The site on this HicA-family addiction module toxin from Actinomycetota mixes hydrophobic side chains with acidic and basic ones. An antibody Fv has to cover the greasy surface without stranding the charges around it.

Target: MSPSHIPIASGPQVVTALKRVGFEHVRTKGDHAKLRRGERTVIVPLHKELKRGTTSSILKQAGLSADELRDLL

Starting Fv: VH: EVQLVQSGAEVKKPGASVKVSCKASGYDITTHFLHWVRQAPGQGLEWIGYIFVKMDVATYRRKFQGRVTMTADTSTSTVYMELSSLRSEDTAVYYCARRRSGGGRKGFAYWGQGTLVTVSS VL: DVQVTQSPSSLSASVGDRVTITCRSSQSALSYNGKDALSWYLHKPGKAPQLLIYEASTRASGVPDRFSGSGSGTDFTLTISSLQPEDFATYYCQQDDGVLSTFGQGTKVEIK

Co-folded model of the target and the binder:
């Protein structure tokens, strides 16, 4: 997956997207939100614009492709 | 070409359940949400919820929580919506719908033909 | 929960008239690309709804250019520049707030 395929989004936008696929917001600690779905835990920094590497790590934790995240945003 | 074909009309008594099917073609049902929307006679469109088939996860509007279940059978490319404890106010045309491709919160571009569910004693 | 209210609830018009329908939501909703998550549909009895406009102002594929959408934030307008016989229908706006989707109550456009 090329870097241009990963959507540019904010932390709050990614949290909303994850909730659409069943992740539950467990808590926010500082500027990081913790979400959980089954055995998966995802940590989302609540920045206005996430770096592509951060978004890629979130996708891996969540078990989502870049295309699927784009459709959730 | 994306197509959504729904099961036929149903007549039910109060207290029963109904299971409406939506067979998809022209795309892989595991790659998109499938939404359900209904319209009761004389009423507007009412969003019920969606299923994301890849993760077998669904989200429902609060008023339907506990009465609606959405499931999928990937081998037949079919999504189901089951509504239980039917009441007369559940009489409606039920639609399955899918969003446009291309990401973001773009509207429902693809719709099933609708399934009339009539609940009467 | 988001509330979405259309105005008017119904209207009577003649072929050739300019028609405007407004949609007001209780809160703003933006997609990740900064566009308003607001869509417009045409619905006729016995048929599935038809998407007209998405992202407030983008015309869906195959939709005639007499249909246009405008507005931002919480206030949106659908305009039909010259009403045609096939445009007599009920129109709905719809906002996607990221978790739930909410339709307005509808606007019925009737022949005068």
């Amino acid at each position: 997956m090329s870097p241009s395929h990963i959507p540019i989004a904010s932390g709050p936008q990614v949290v909303t997207a994850l909730k659409r696929v069943g992740f539950e917001h467990v808590r926010t600690k500082g500027d990081h939100a913790k979400l959980r779905r089954g055995e998966r835990t995802v940590i989302v920094p609540l920045h206005k614009e996430l770096k592509r590497g951060t978004t890629s790590s979130i996708l891996k934790q969540a078990g989502l492709s870049a295309d699927e995240l784009r459709d959730l945003l | 070409e994306v197509q959504l074909v729904q099961s036929g009309a149903e007549v039910k008594k109060p207290g029963a359940s109904v299971k409406v099917s939506c067979k998809a073609s022209g795309y892989d049902i595991t790659t998109h949400f499938l939404h359900w929307v209904r319209q009761a006679p004389g009423q507007g469109l009412e969003w019920i919820g969606y299923i994301f088939v890849k993760m077998d996860v669904a989200t429902y509007r609060r008023k339907f929580q506990g009465r609606v279940t959405m499931t999928a059978d990937t081998s037949t490319s079919t999504v189901y919506m089951e509504l239980s404890s039917l009441r007369s106010e559940d009489t409606a045309v039920y639609y399955c719908a899918r969003r446009r491709s291309g990401g973001g919160r773009k509207g429902f571009a693809y719709w099933g033909q609708g399934t009339l569910v009539t609940v009467s004693s | 929960d988001v509330q979405v209210t259309q105005s008017p609830s119904s209207l009577s018009a003649s072929v050739g008239d300019r028609v405007t329908i407004t949609c007001r939501s209780s809160q703003s909703a933006l997609s990740y690309n900064g566009k308003d998550a607001l869509s417009w549909y045409l619905h006729k009895p016995g048929k599935a709804p038809q998407l007209l406009i998405y992202e407030a102002s983008t015309r869906a594929s195959g939709v005639p250019d007499r249909f246009s959408g405008s507005g931002s934030g919480t206030d949106f307008t659908l305009t039909i520049s010259s009403l045609q016989p096939e445009d007599f229908a009920t129109y709905y706006c719809q906002q996607d707030d990221g978790v739930l989707s909410t339709f307005g109550q509808g606007t019925k456009v009737e022949i005068k």

All structures and binding effects here come from computation, not measurement. H: and L: mark the binder's heavy and light chains, target residues have no prefix, and numbering is sequential along each chain.

At the start, CDR-H2 rests on V21, R37, L64 and E68, while H:F33 lies against R20 and L72. CDR-H3 reaches R70 and D71, and L:Y32 covers P7, R70 and L73.

Trial 1. In terms of binding the target, H:G103→S, L:S31→Y and L:A37→S are predicted to make the binder inferior to the start. The CDR-H3 glycine grazes R70 and D71, while in CDR-L1, L:S31 brushes L73 and L:A37 has no stable contact. The variant cannot be placed reliably on the target, so contacts offer no explanation. The start remains the current lead.

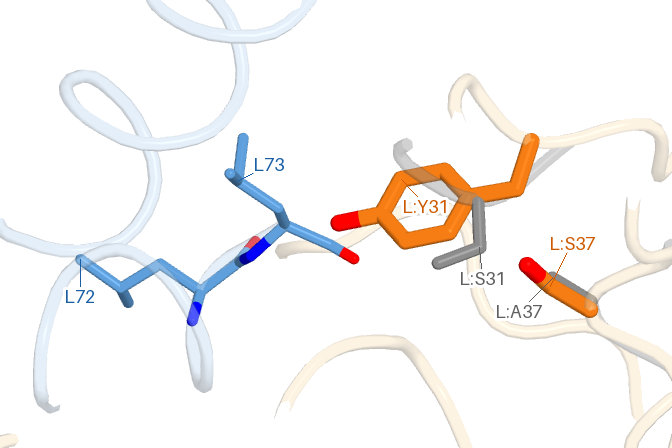
L:S31→Y and L:A37→S are overlaid on the earlier pose near L72 and L73, with old side chains gray, new ones orange and target residues blue. Here and below, any dashes link polar atoms that lie close in one sampled model; the discussion ignores those that don't recur across predictions.

Trial 2. Variant H:M55→F, H:K106→R, L:S31→D: predicted to bind far tighter than the current lead. In CDR-H2, H:M55 lies against V21, R37 and L64. Phenylalanine keeps these and adds F23, though the backbone hydrogen bond to R37 goes. Neither H:R106 nor L:D31 holds a steady contact, but elsewhere H:R99 no longer sits near the like charge of R20. A ring plausibly suits this hydrophobic patch, yet no swap is isolated. All three carry forward.

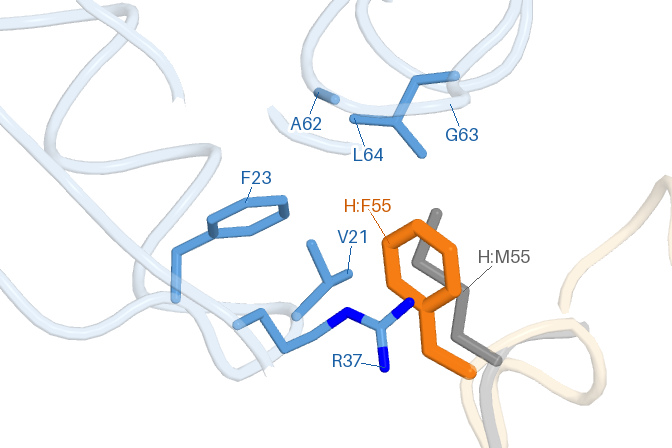
H:M55→F is shown with V21, F23, R37 and L64.

Trial 3. After H:F55→M, H:G103→S and L:D31→S, the binder is expected to bind about as before. Methionine covers the same residues as the ring and recovers the backbone bond to R37. The H:S103 backbone bonds to D71, and L:S31 brushes L73 again. Undoing two of the previous swaps has no net cost in this company, which cautions against crediting phenylalanine alone. The current lead stands.

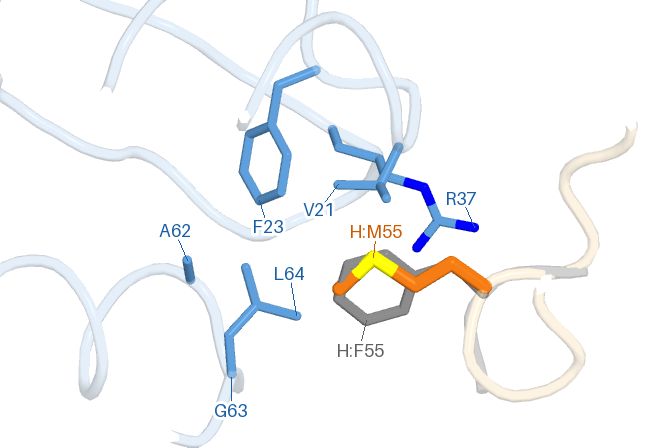
H:F55→M is shown with V21, F23, R37 and L64.

Trial 4. Against the target, H:A109→H and L:S101→A make for a better predicted binder. These CDR-H3 and CDR-L3 positions have no stable target contact before or after. Elsewhere, H:Y50 gains a hydrogen bond to the R20 backbone and L:D97 a salt bridge with R20, while H:R99 loses its bridge to D71 and L:V99 leaves R20. The effect may be indirect, through loop positioning. Both swaps are kept.

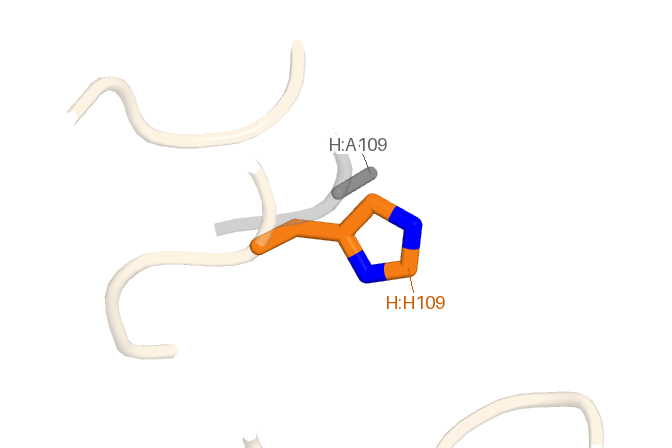
H:A109→H is shown, with no target residue near enough to draw.

Trial 5. For target binding, H:K54→N is predicted to leave the binder inferior to the current lead. This CDR-H2 lysine hydrogen-bonds to the G63 backbone and pairs with E68, whereas asparagine only skims them. Since the swap comes alone, lost reach and positive charge are a reasonable explanation. Lysine stays.

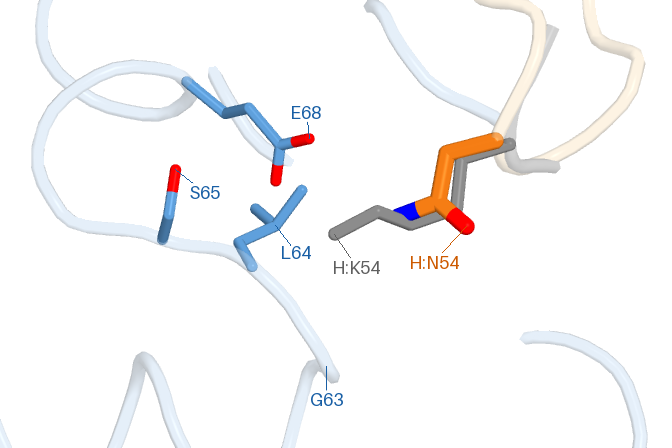
H:K54→N is shown with G63, L64, S65 and E68.

Trial 6. Variant H:F55→M, H:G103→S: predicted to bind more loosely than the current lead. Methionine keeps V21 and L64, adds G63, and trades packing against R37 for a backbone bond. H:G103 in this lead has a backbone bond to D71, which serine loses. The same pair is tolerated in trial 3, so its effect appears to depend on the surrounding sequence. Neither swap is kept.

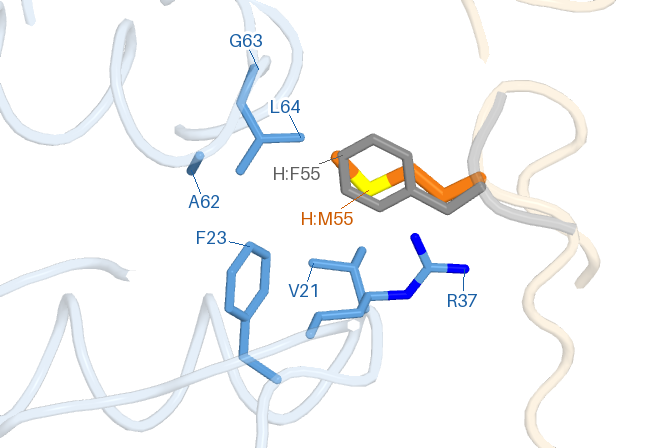
H:F55→M is shown with V21, R37, G63 and L64.

Trial 7. After H:F33→I, the binder is expected to bind more loosely. The CDR-H1 ring spans the helical residues V21, D71 and L72, while isoleucine merely grazes D71 and L72. The L:D97 bridge to R20 also goes. Hydrophobicity alone seems insufficient here without the ring's breadth, and phenylalanine stays.

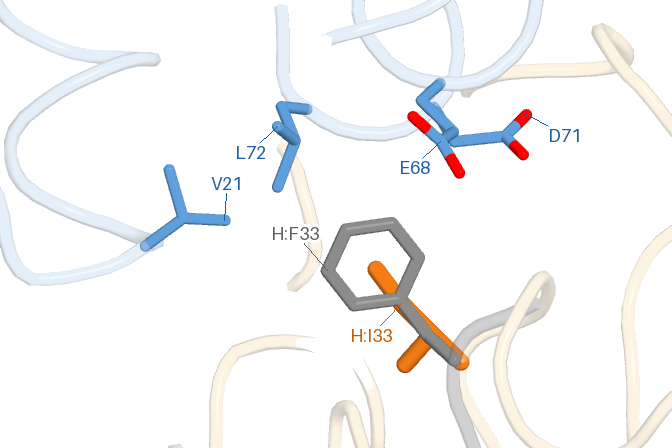
H:F33→I is shown with V21, E68, D71 and L72.

Trial 8. Against the target, H:F52→I, H:G102→Y and L:L100→Y make for a far worse predicted binder. H:F52 in CDR-H2 presses against V21, L64 and E68, but isoleucine only skims R20, V21 and L72. H:Y102 gains packing against D67, and L:Y100 loses leucine's faint touch on R20. Thinner hydrophobic packing could contribute, as could loops adjusting to the bulky tyrosines. All three are dropped.

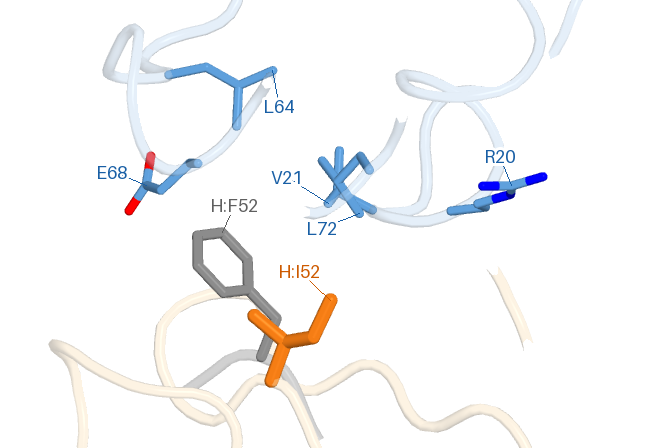
H:F52→I is shown with R20, V21, L64, E68 and L72.

Trial 9. In terms of binding, L:D96→V is predicted to make the binder superior to the current lead. Neither residue at this CDR-L3 position holds a target contact. However, H:R99 gains a salt bridge with D71 and a hydrogen bond to its backbone, L:V99 settles against R20, and H:R105 leaves the like charge of R20. Removing the carboxylate may free nearby arginines to rearrange. The swap carries forward.

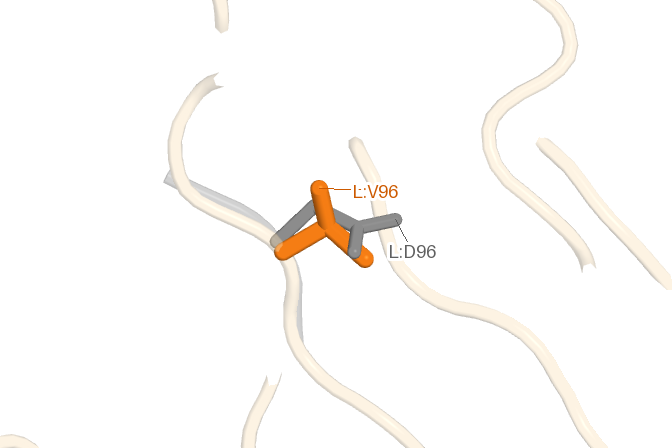
L:D96→V is shown, with no target residue within drawing range.

Trial 10. Variant H:F55→L, H:G102→N: predicted to bind more loosely than the current lead. Leucine retains V21 and makes a backbone bond to R37, but lacks the ring's packing against R37 and L64. H:N102 only brushes D67, where glycine brushes D67 and R70. Reduced coverage is a plausible cause, though losing glycine's flexibility may also matter. The current lead stands.

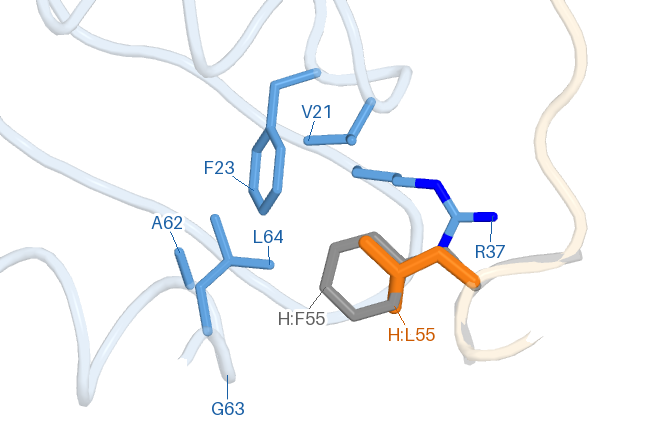
H:F55→L is shown with V21, F23, R37 and L64.

Trial 11. After H:T30→H, H:R99→H and L:V99→R, the binder is expected to bind far more loosely. Position H:30 grazes E68 either way. H:H99 still hydrogen-bonds to D71 but lacks arginine's salt bridge. L:R99 keeps packing against R20 and L72, gives up valine's hold on D71, and puts a positive charge beside R20. Poorer charge matching at either position could be responsible. None is kept.

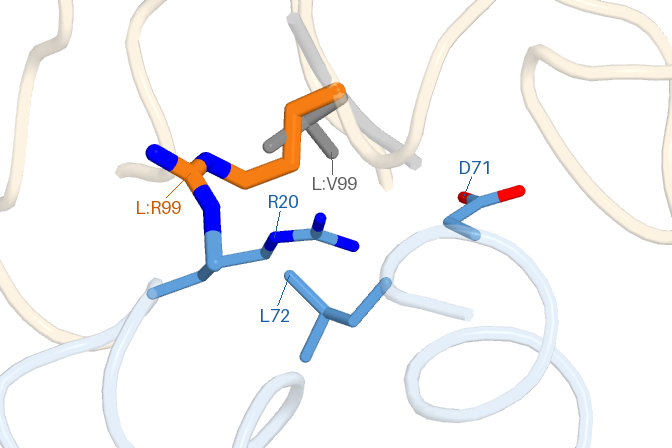
L:V99→R is shown with R20, D71 and L72.

Trial 12. Against the target, H:Y50→D and H:V57→I make for a much worse predicted binder. In CDR-H2, aspartate loses tyrosine's hydrogen bond to the R20 backbone, while isoleucine covers V21 and G22 as valine does. H:F33 also slips off V21. The short, charged aspartate is the likelier cause, although it is not tested alone. Both are dropped.

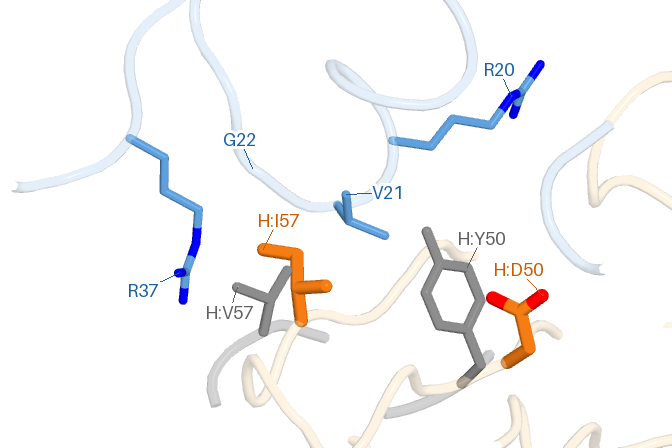
H:V57→I and H:Y50→D are shown with R20, V21, G22 and R37.

Trial 13. For target binding, H:T30→R, H:F52→I and L:D97→Q are predicted to leave the binder on par with the current lead. H:R30 grazes E68 as threonine does, H:I52 replaces firm packing with light touches on V21 and L72, and L:Q97 loses the R20 bridge. New contacts from H:F33 to E68, H:G102 to D67 and L:Y32 to I8 may compensate. Isoleucine at H:52 is therefore not always costly. The current lead stands.

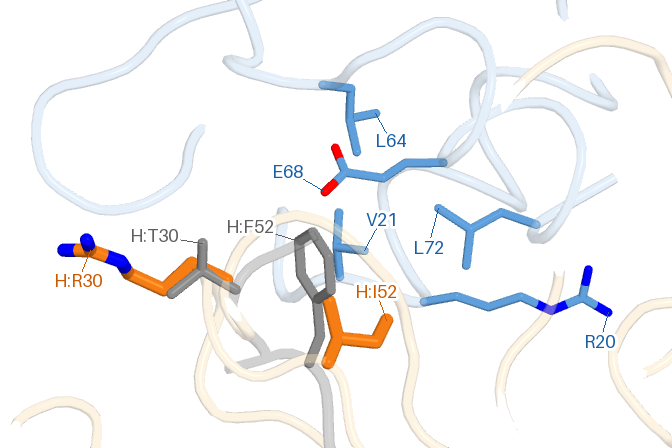
H:F52→I and H:T30→R are shown with V21, L64, E68 and L72.

Trial 14. Variant H:F52→P: predicted to bind far more loosely than the current lead. Proline keeps V21 but loses L64 and E68. H:F33 also leaves V21, and L:V99 stops packing against R20 and D71. Because isoleucine can be tolerated here, proline's backbone constraint probably adds to the cost of removing the ring. Phenylalanine stays.

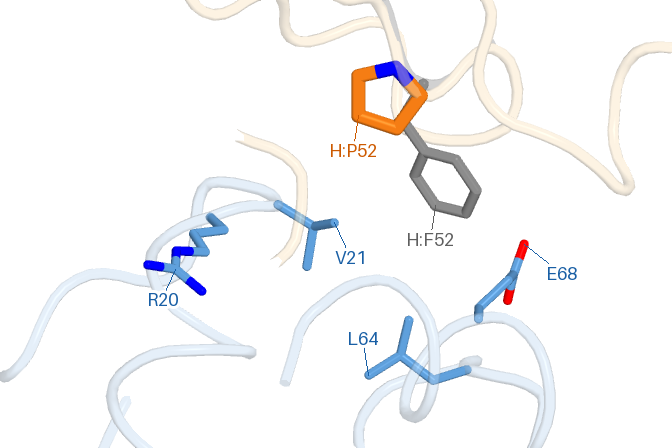
H:F52→P is shown with R20, V21, L64 and E68.

Trial 15. After H:R106→K, H:H109→M and L:D36→N, the binder is expected to bind much as before. Lysine loses arginine's hydrogen bond to the L73 backbone, and the other positions remain without steady contacts. That bond seems dispensable in this combination. The current lead is unchanged.

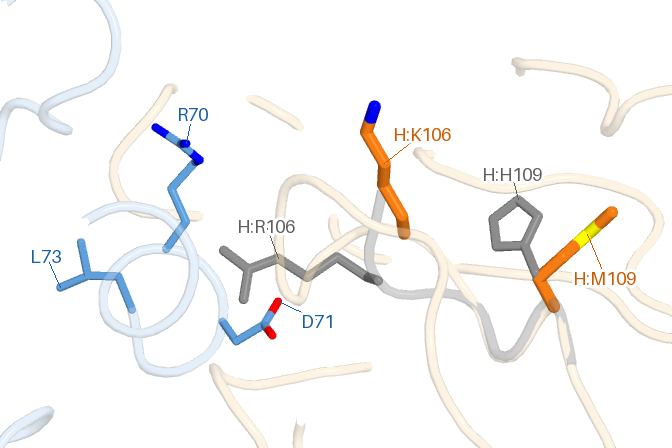
H:R106→K and H:H109→M are shown with R70, D71 and L73.

Trial 16. Against the target, H:R99→G and L:Y32→R make for a worse predicted binder. Glycine removes the salt bridge and hydrogen bond to D71. In CDR-L1, arginine exchanges tyrosine's packing against P7 and L73 for packing and a hydrogen bond at Q13. The new contacts apparently fail to offset the losses, and neither swap is kept.

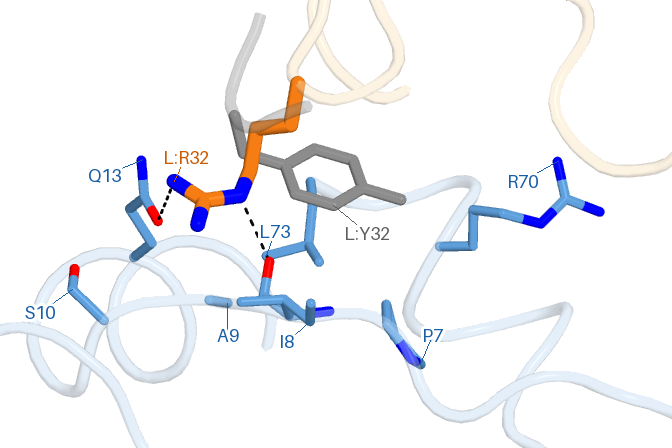
L:Y32→R is shown with P7, Q13, R70 and L73.

The best design overall comes from trial 9 and is predicted to bind far better than the start, with a confidently modelled interface. It carries H:M55→F, H:K106→R, H:A109→H, L:S31→D, L:D96→V and L:S101→A.

Final Fv: VH: EVQLVQSGAEVKKPGASVKVSCKASGYDITTHFLHWVRQAPGQGLEWIGYIFVKFDVATYRRKFQGRVTMTADTSTSTVYMELSSLRSEDTAVYYCARRRSGGGRRGFHYWGQGTLVTVSS VL: DVQVTQSPSSLSASVGDRVTITCRSSQSALDYNGKDALSWYLHKPGKAPQLLIYEASTRASGVPDRFSGSGSGTDFTLTISSLQPEDFATYYCQQVDGVLATFGQGTKVEIK

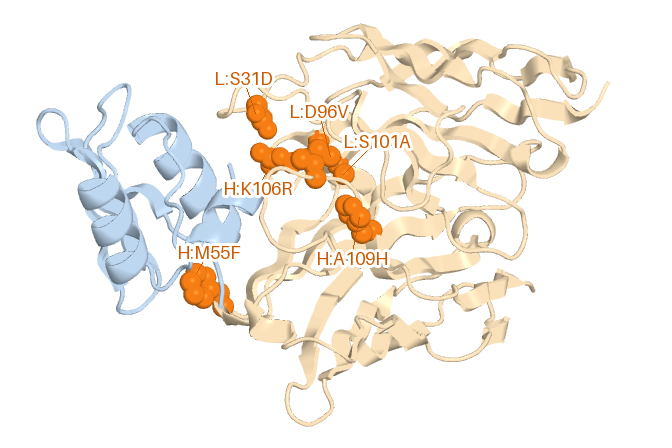
The whole final complex shows the target in pale blue, the binder in pale orange, and side chains that differ from the start as orange spheres.

The predictions favor broad hydrophobic coverage of V21, L64 and L72 by phenylalanines at H:33, H:52 and H:55. The case for a ring is cleanest at H:33, since isoleucine at H:52 and methionine at H:55 pass in some combinations. Around them, the favored design has tyrosine at H:50 reaching the R20 backbone, valine at H:57 over V21 and G22, and tyrosine at L:32 against P7 and L73.

They also favor long, positive side chains facing the acids, with H:K54 at E68 and, on less direct evidence, H:R99 at D71. Beside R20 they favor a neutral, hydrophobic L:V99, while the L:D97 bridge appears negotiable. Valine is preferred to aspartate at L:96, even without a direct contact. The modelled results argue against proline at H:52, isoleucine at H:33 and a short neutral residue at H:54, and, from combined swaps only, against aspartate at H:50, loss of arginine at H:99 and added positive charge next to R20.